# Mutating a helical minibinder against a toxin

The starting design is a 65-residue minibinder that lays two helices against its target, a toxin. Every structure here is a modeled complex, and every binding outcome is a prediction rather than a measurement.

Target sequence: MKLITLSPVFYERYRGCEEILIKQTRPYVCLAVKVDGVTFAIPFRHHIPHKWAFFTVGEAGLDYSKAVVISEWRFINSSTPTIEQEEFNILKGKDALITNGMRKFLIAYRNAVKYPDNKHYDMIRSCSSLQYFHRELRIR

Starting binder: MSKLFYTEEDEEFDREIDRKLDKIMEIINELSKSGDKKVQKAAFKLIDIFDDLQAAVELAQEERR

Folding the sequences together gives this model.
């Protein structure tokens, strides 16, 4: 389990990306996972309004739809963030489950792009932070 | 023969499976454009199940490498 926060360098590089969760003065705590050779930082949110998440407490959890791609070491702060013991206990031993959840979302996102007229994917297509990482994800 | 290593035959099998999955998704996508709301709703449910299938196939393919 690898908890990280995103650096000011990351937020400057992706300045103006409205669907990236942004709190430069209070960095989001993220879980780093690797899917198909790509490292994702999956942010914790308190109120996730959709199913594409690993839920921890209530509506809080890891929001797969807001994941970002970590392509440079400079995007991650050197300090390791802490989380509440309750959150840690829920996450412990869940790396494979969360990685698979991220894989499922990535598949749905690729299909959303591949089939732009499919209304099932409208929310994913417009609201996911993955729209800013097509080059890293090898999406046309 | 033992499957100690990922061979060219394994790679071809995986590509064929991926090709078949793409064809299935194309069909599901066409059904999801139906003017009939019952057909459209059923197609959306099938997409959710198909996402699970794709993930399971990807995991199985990774475990063989």
């Amino acid at each position: 389990m690898k908890l990280i926060t995103l650096s000011p360098v990351f937020y400057e590089r992706y300045r103006g990306c409205e669907e990236i969760l942004i709190k430069q003065t209070r960095p989001y705590v993220c879980l780093a996972v690797k899917v198909d050779g790509v490292t994702f930082a999956i942010p914790f949110r308190h109120h996730i309004p959709h199913k594409w998440a690993f839920f921890t407490v209530g509506e809080a959890g890891l929001d797969y739809s807001k994941a970002v791609v970590i392509s440079e070491w400079r995007f991650i702060n050197s300090s390791t963030p802490t989380i509440e013991q309750e959150e840690f206990n829920i996450l412990k031993g869940k790396d494979a489950l969360i990685t698979n959840g991220m894989r499922k979302f990535l598949i749905a996102y690729r299909n959303a792009v591949k089939y732009p007229d499919n209304k099932h994917y409208d929310m994913i297509r417009s609201c996911s932070s993955l729209q800013y990482f097509h080059r890293e994800l090898r999406i046309r | 023969m033992s499957k100690l290593f990922y061979t060219e035959e394994d790679e071809e099998f995986d590509r064929e499976i991926d090709r078949k999955l793409d064809k299935i998704m194309e069909i599901i996508n066409e059904l999801s454009k139906s003017g009939d709301k019952k057909v459209q709703k059923a197609a959306f449910k099938l997409i959710d199940i198909f996402d699970d299938l794709q993930a399971a196939v990807e995991l199985a393919q990774e475990e063989r490498r």

Helix 2 supplies most of the interface. Its F44 and I47 rest against target H120, while Q54 and A55 lie on target I107 and K104. Binder D48 forms a salt bridge with target K51, D52 with K104, and both E58 and E62 with R103. From helix 1, D22 pairs with target K114, and M25, N29 and S32 cover a target patch made of N111, Y115, N118 and Y121.

Each round mutates the baseline, meaning the best design so far.

## Round 1: Position 48

D to L at position 48 is expected to hurt badly. The aspartate pairs with target K51 and hydrogen-bonds to H120, and leucine can do neither. That loss is a plausible cause, although the mutant cannot be placed reliably on the target. D48 stays.

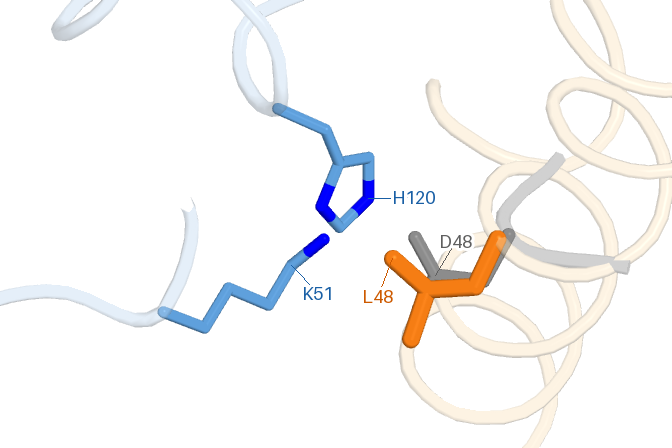
D to L at position 48 near target K51 and H120, with the old side chain gray, the new one orange and target residues blue. The close-ups each come from a single predicted structure, whose polar contacts are dashed; the discussion ignores those that don't recur across predictions.

## Round 2: Position 59

L to A at position 59 should make little difference. The leucine has no consistent contact with the target, and alanine only grazes target R103, so there seems to be little to gain or lose. The baseline is unchanged.

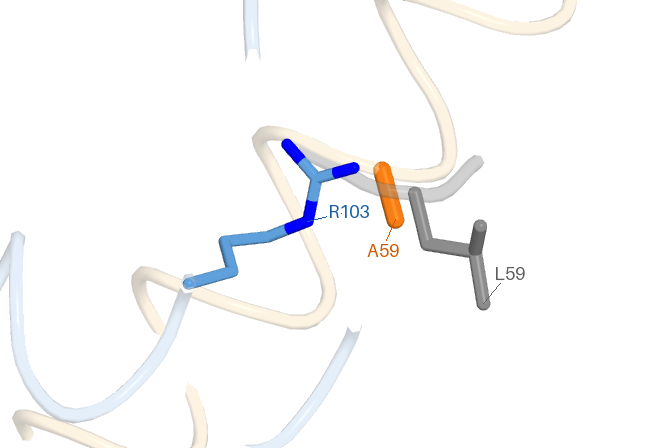
L to A at position 59, beside target R103.

## Round 3: Position 51

With D to F at position 51, predicted binding stays about level. Aspartate only brushes target W52, I107, A108, N111 and Y121, whereas the ring packs against all but N111. However, hydrogen bonds from binder D48 to target H120 and from binder Q54 to target N111 disappear, perhaps canceling the gain. The mutation is not kept.

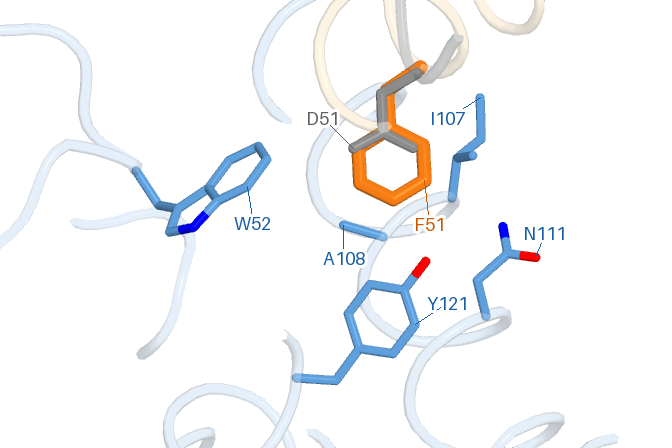
D to F at position 51, among target W52, I107, A108, N111 and Y121.

## Round 4: Position 47

I to F at position 47 is expected to hurt. Isoleucine nestles against target H120 and Y121, and a larger, rigid ring may not fit there. With no trustworthy bound arrangement for the mutant, that remains a guess. The baseline keeps I47.

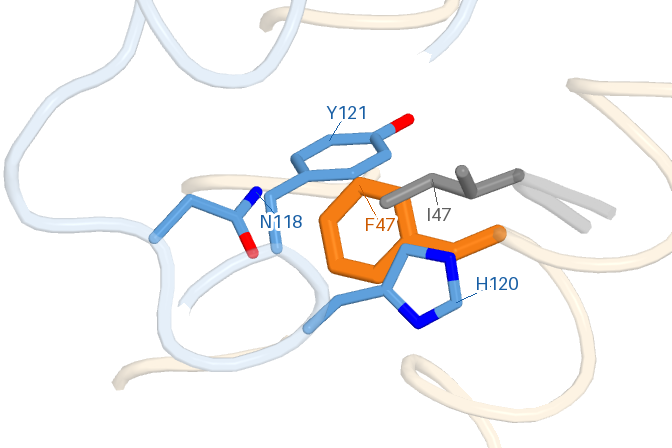
I to F at position 47, with target N118, H120 and Y121.

## Round 5: Position 62

No real change is predicted for E to Q at position 62. Glutamate forms a salt bridge with target R103 but sits near the like-charged target D36. Glutamine hydrogen-bonds to both. Giving up an attraction along with a repulsion may be an even trade, and E62 remains.

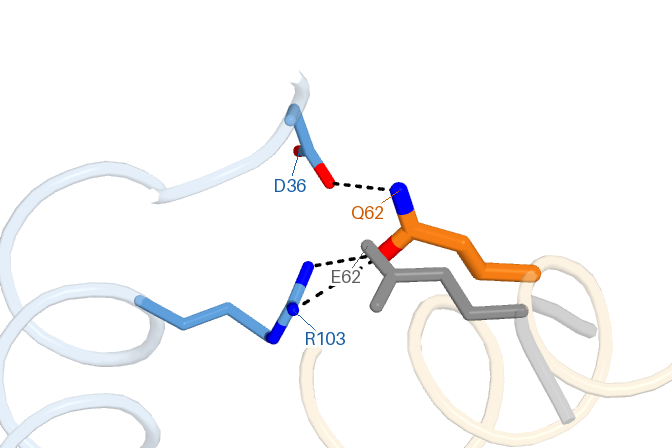
E to Q at position 62, near target D36 and R103.

## Round 6: Positions 22, 48 and 62

Combining D to H at position 22, D to P at position 48 and E to Q at position 62 is expected to hurt. The replaced acids form salt bridges with target K114, K51 and R103, respectively, and the mutant's placement is too uncertain to show new contacts. Since Q62 is neutral alone, suspicion falls on the others, especially a proline that could disrupt helix 2. None is kept.

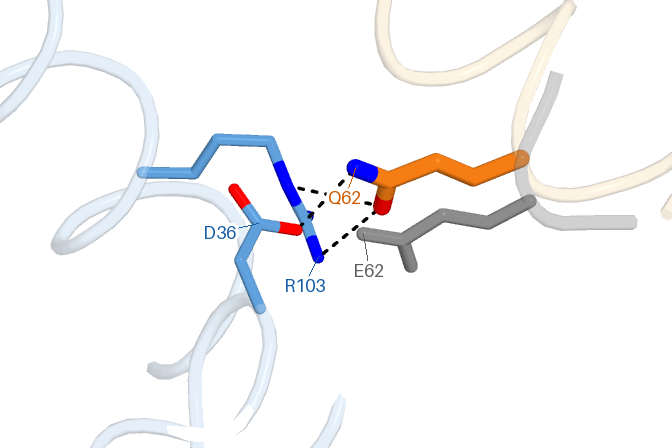
E to Q at position 62, one of this round's mutations, with target D36 and R103.

## Round 7: Positions 44, 54 and 58

Together, F to Y at position 44, Q to M at position 54 and E to Q at position 58 are expected to help, and they become the baseline.

Binder Y44 stays against target H120 but leaves K119. Binder M54 gives up glutamine's hydrogen bond to target N111, which binder D51 now takes on, and offers target I107 a greasier partner. Binder Q58 still lies against target R103, losing the salt bridge but also the negative charge near target D36. Better nonpolar packing and less repulsion could both contribute, but no single mutation can be credited.

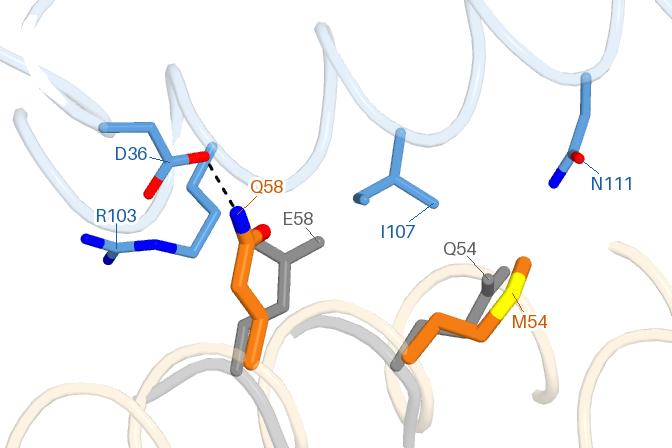
E to Q at position 58 and Q to M at position 54, with target D36, R103, I107 and N111.

## Round 8: Position 51

D to L at position 51 is expected to help. In this baseline, the aspartate touches target A108 and hydrogen-bonds to N111 and Y121. Leucine gives up those bonds and settles against target I107 and A108. It probably suits these nonpolar side chains and avoids the cost of pulling a charge out of water. L51 is carried forward.

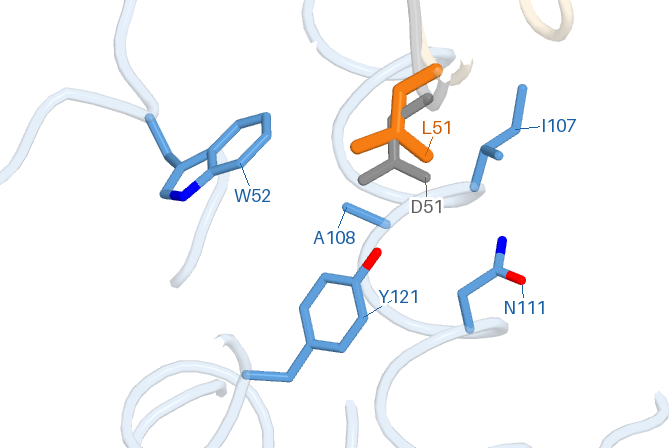
D to L at position 51, among target W52, I107, A108, N111 and Y121.

## Round 9: Positions 18, 29 and 59

This round makes D to N at position 18, N to H at position 29 and L to A at position 59. The set is expected to help and joins the baseline.

Binder N29 touches target Y115 and hydrogen-bonds to N118. Histidine instead spans target N111, Y115 and Y121, with a hydrogen bond to Y121, while binder M25 and I47 lose some packing. Position 18 has no stable contact either way, and position 59 touches target R103 before and after. H29 is thus a plausible contributor, though it is not tested alone.

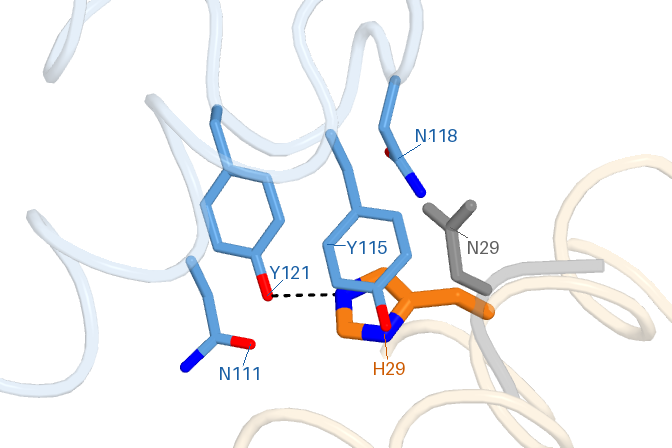
N to H at position 29, with target N111, Y115, N118 and Y121.

## Round 10: Position 55

A to R at position 55 is expected to hurt severely. Alanine sits against target R103 and K104. Arginine keeps those contacts and reaches target N100, but puts bulk and positive charge beside positive residues, which may explain the penalty. A salt bridge from binder R65 to target D36 also disappears. A55 stays.

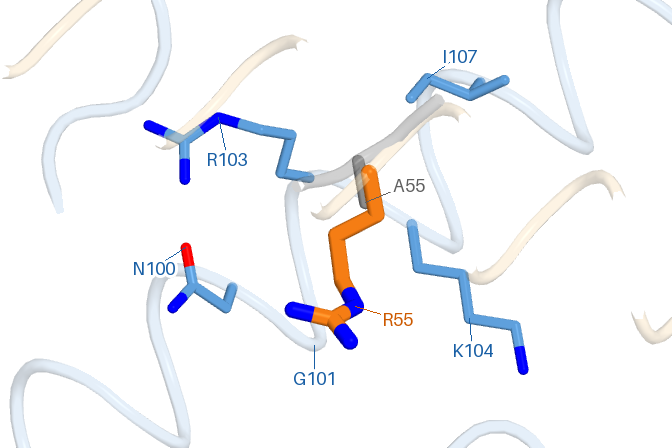
A to R at position 55, near target N100, R103, K104 and I107.

## Round 11: Positions 29, 51 and 54

Predicted binding holds roughly steady with H to N at position 29, L to E at position 51 and M to Q at position 54. Binder N29 regains its hydrogen bond to target N118, and Q54 its bond to N111. Binder E51 still lies on target I107 and A108 while bonding to N111 and Y121. This polar network, with renewed packing by binder M25, may compensate for what is removed. The baseline stands.

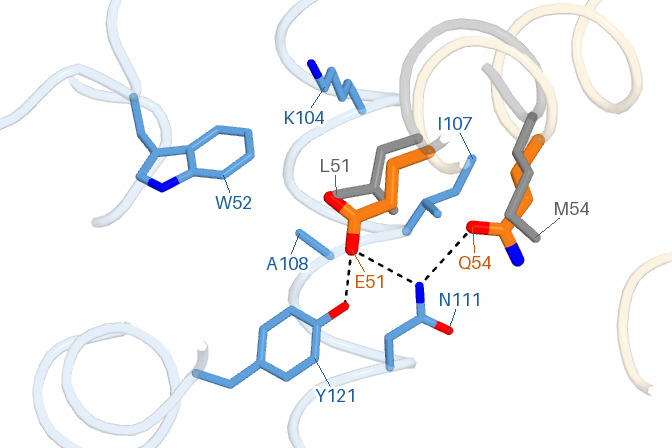
L to E at position 51 and M to Q at position 54, with target K104, I107, A108, N111 and Y121.

## Round 12: Positions 55, 59 and 65

A to E at position 55, A to L at position 59 and R to K at position 65 are together expected to hurt a great deal. Binder E55 touches target R103 and K104, as alanine does, without gaining a salt bridge. Binder L59 leaves target R103 and only skims N100, and K65 loses arginine's pairing with target D36. Binder L51 and D52 also stop packing against target K104. Crowding at position 55 would fit round 10, but the effects cannot be separated. All are dropped.

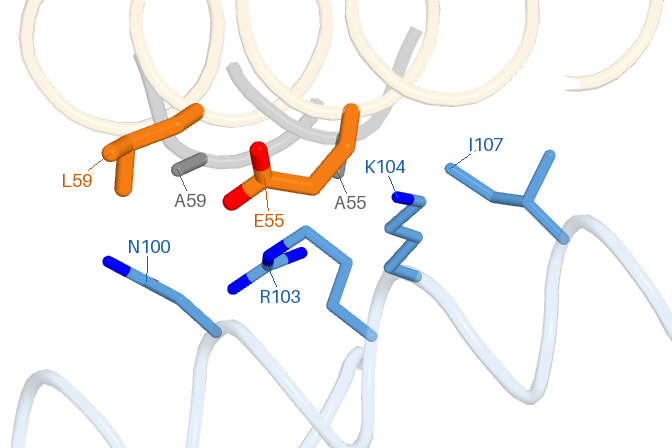
A to E at position 55 and A to L at position 59, with target N100, R103, K104 and I107.

## Round 13: Positions 25, 29 and 51

The mutations are M to V at position 25, H to L at position 29 and L to I at position 51, and they are expected to hurt sharply. Binder V25 and L29 both lie against target Y115, but leucine cannot make histidine's hydrogen bond to Y121. Binder I51 keeps leucine's contacts and adds target Y121, while binder I47, A55 and A59 lose packing. The helices may sit less well overall, and valine and isoleucine also favor helices less. The set is discarded.

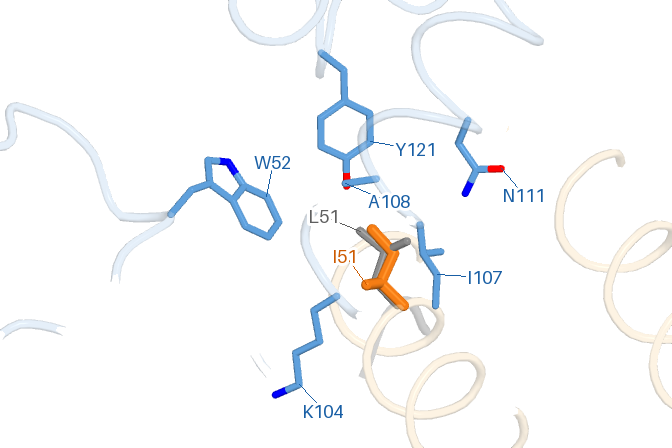
L to I at position 51, among target K104, I107, A108 and Y121.

## Round 14: Position 25

M to F at position 25 is expected to hurt greatly. Methionine only brushes target N111 and Y115, and phenylalanine packs against them more fully. Yet binder H29 loses its packing and hydrogen bond with target Y121, and binder I47 comes off target H120. The ring seems to win its contacts at the expense of more useful ones, so M25 remains.

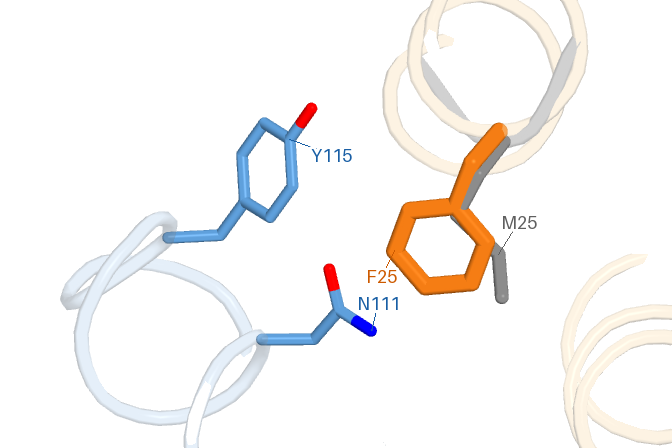
M to F at position 25, beside target N111 and Y115.

## Round 15: Positions 25, 51 and 54

Taken together, M to H at position 25, L to G at position 51 and M to D at position 54 are expected to hurt badly. Position 25 remains marginal at the interface. Glycine removes nearly all of leucine's packing, and aspartate puts a charge against the nonpolar target I107. Binder H29 also loses target Y121. Any of these could contribute, as could glycine's flexibility within a helix. The baseline is retained.

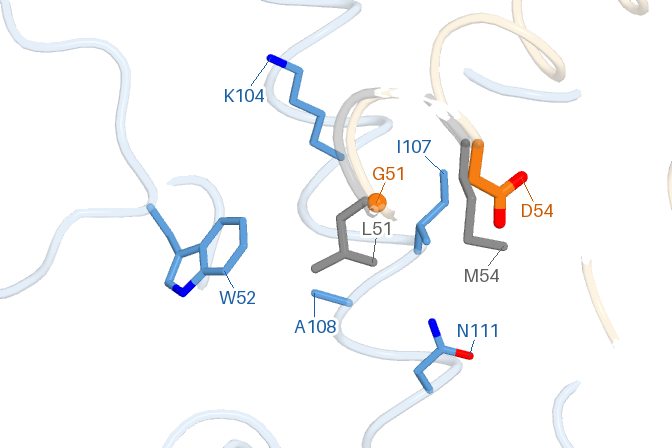
L to G at position 51 and M to D at position 54, with target K104, I107, A108 and N111.

## Round 16: Position 51

L to Q at position 51 is expected to hurt. Glutamine still contacts target I107 and A108 and adds a hydrogen bond to Y121, but it leaves K104, and binder I47 loses target H120. Apparently the new bond does not repay the lost packing. L51 stays.

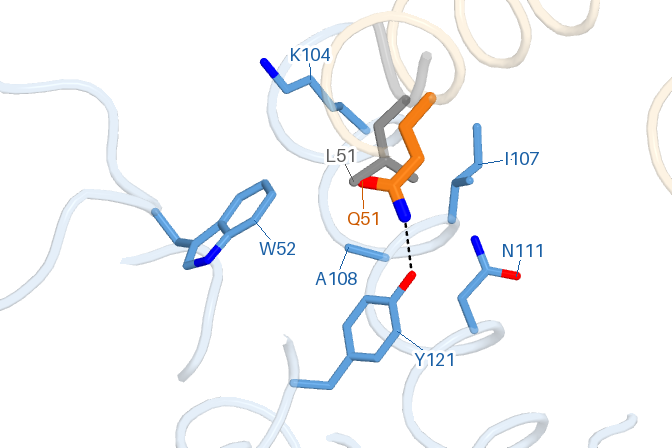
L to Q at position 51, among target K104, I107, A108 and Y121.

## Round 17: Position 22

D to E at position 22 is expected neither to help nor to hurt. In this baseline, either acid makes only glancing contact with target K114, so the extra length seems to add nothing. D22 is kept.

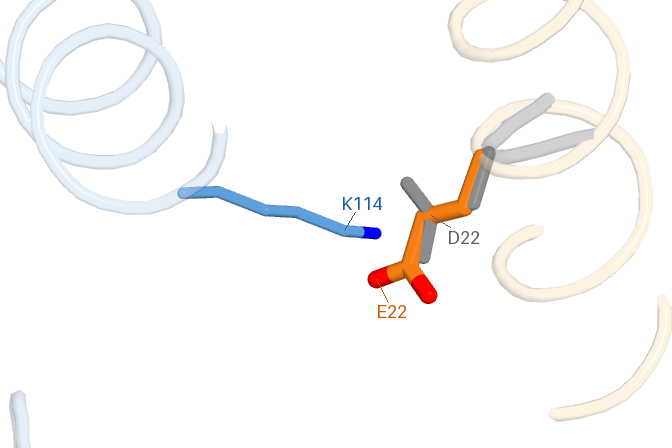
D to E at position 22, beside target K114.

## The final design

The best design is the baseline from round 9, which is predicted to bind far better than the start. It carries N18, H29, Y44, L51, M54, Q58 and A59.

Final binder: MSKLFYTEEDEEFDREINRKLDKIMEIIHELSKSGDKKVQKAAYKLIDIFLDLMAAVQAAQEERR

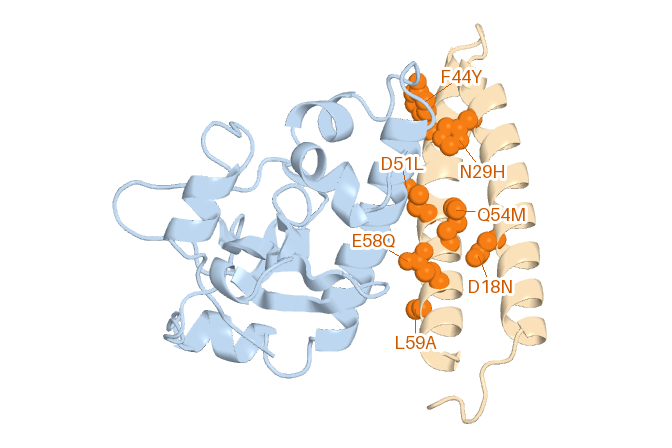
The final complex, with the target pale blue, the binder pale orange and side chains that differ from the start as orange spheres.

## What this target wants from a binder

The predictions favor a nonpolar center, with binder L51 over target I107 and A108 and binder M54 on I107. In single mutations at position 51, leucine beats aspartate and glutamine, while phenylalanine only matches aspartate. A polar alternative exists, since binder N29, E51 and Q54 together do about as well.

At the target's aromatic patch, the favored design has H29 packing against and hydrogen-bonding to target Y121, S32 bonding to target N118, and Y44 and the aliphatic I47 against target H120. Complementary charges flank the center: binder D48 pairs with target K51, D52 with K104, E62 with R103 and R65 with D36. Support is strongest for the acid at position 48, whereas glutamine is tolerated at positions 58 and 62.

The predictions also favor keeping alanine at position 55, and they argue against phenylalanine at position 25 or 47 and against removing the acid at position 48. Added bulk that gains a local contact often costs others elsewhere, so each side chain is best judged by how the whole modeled interface responds.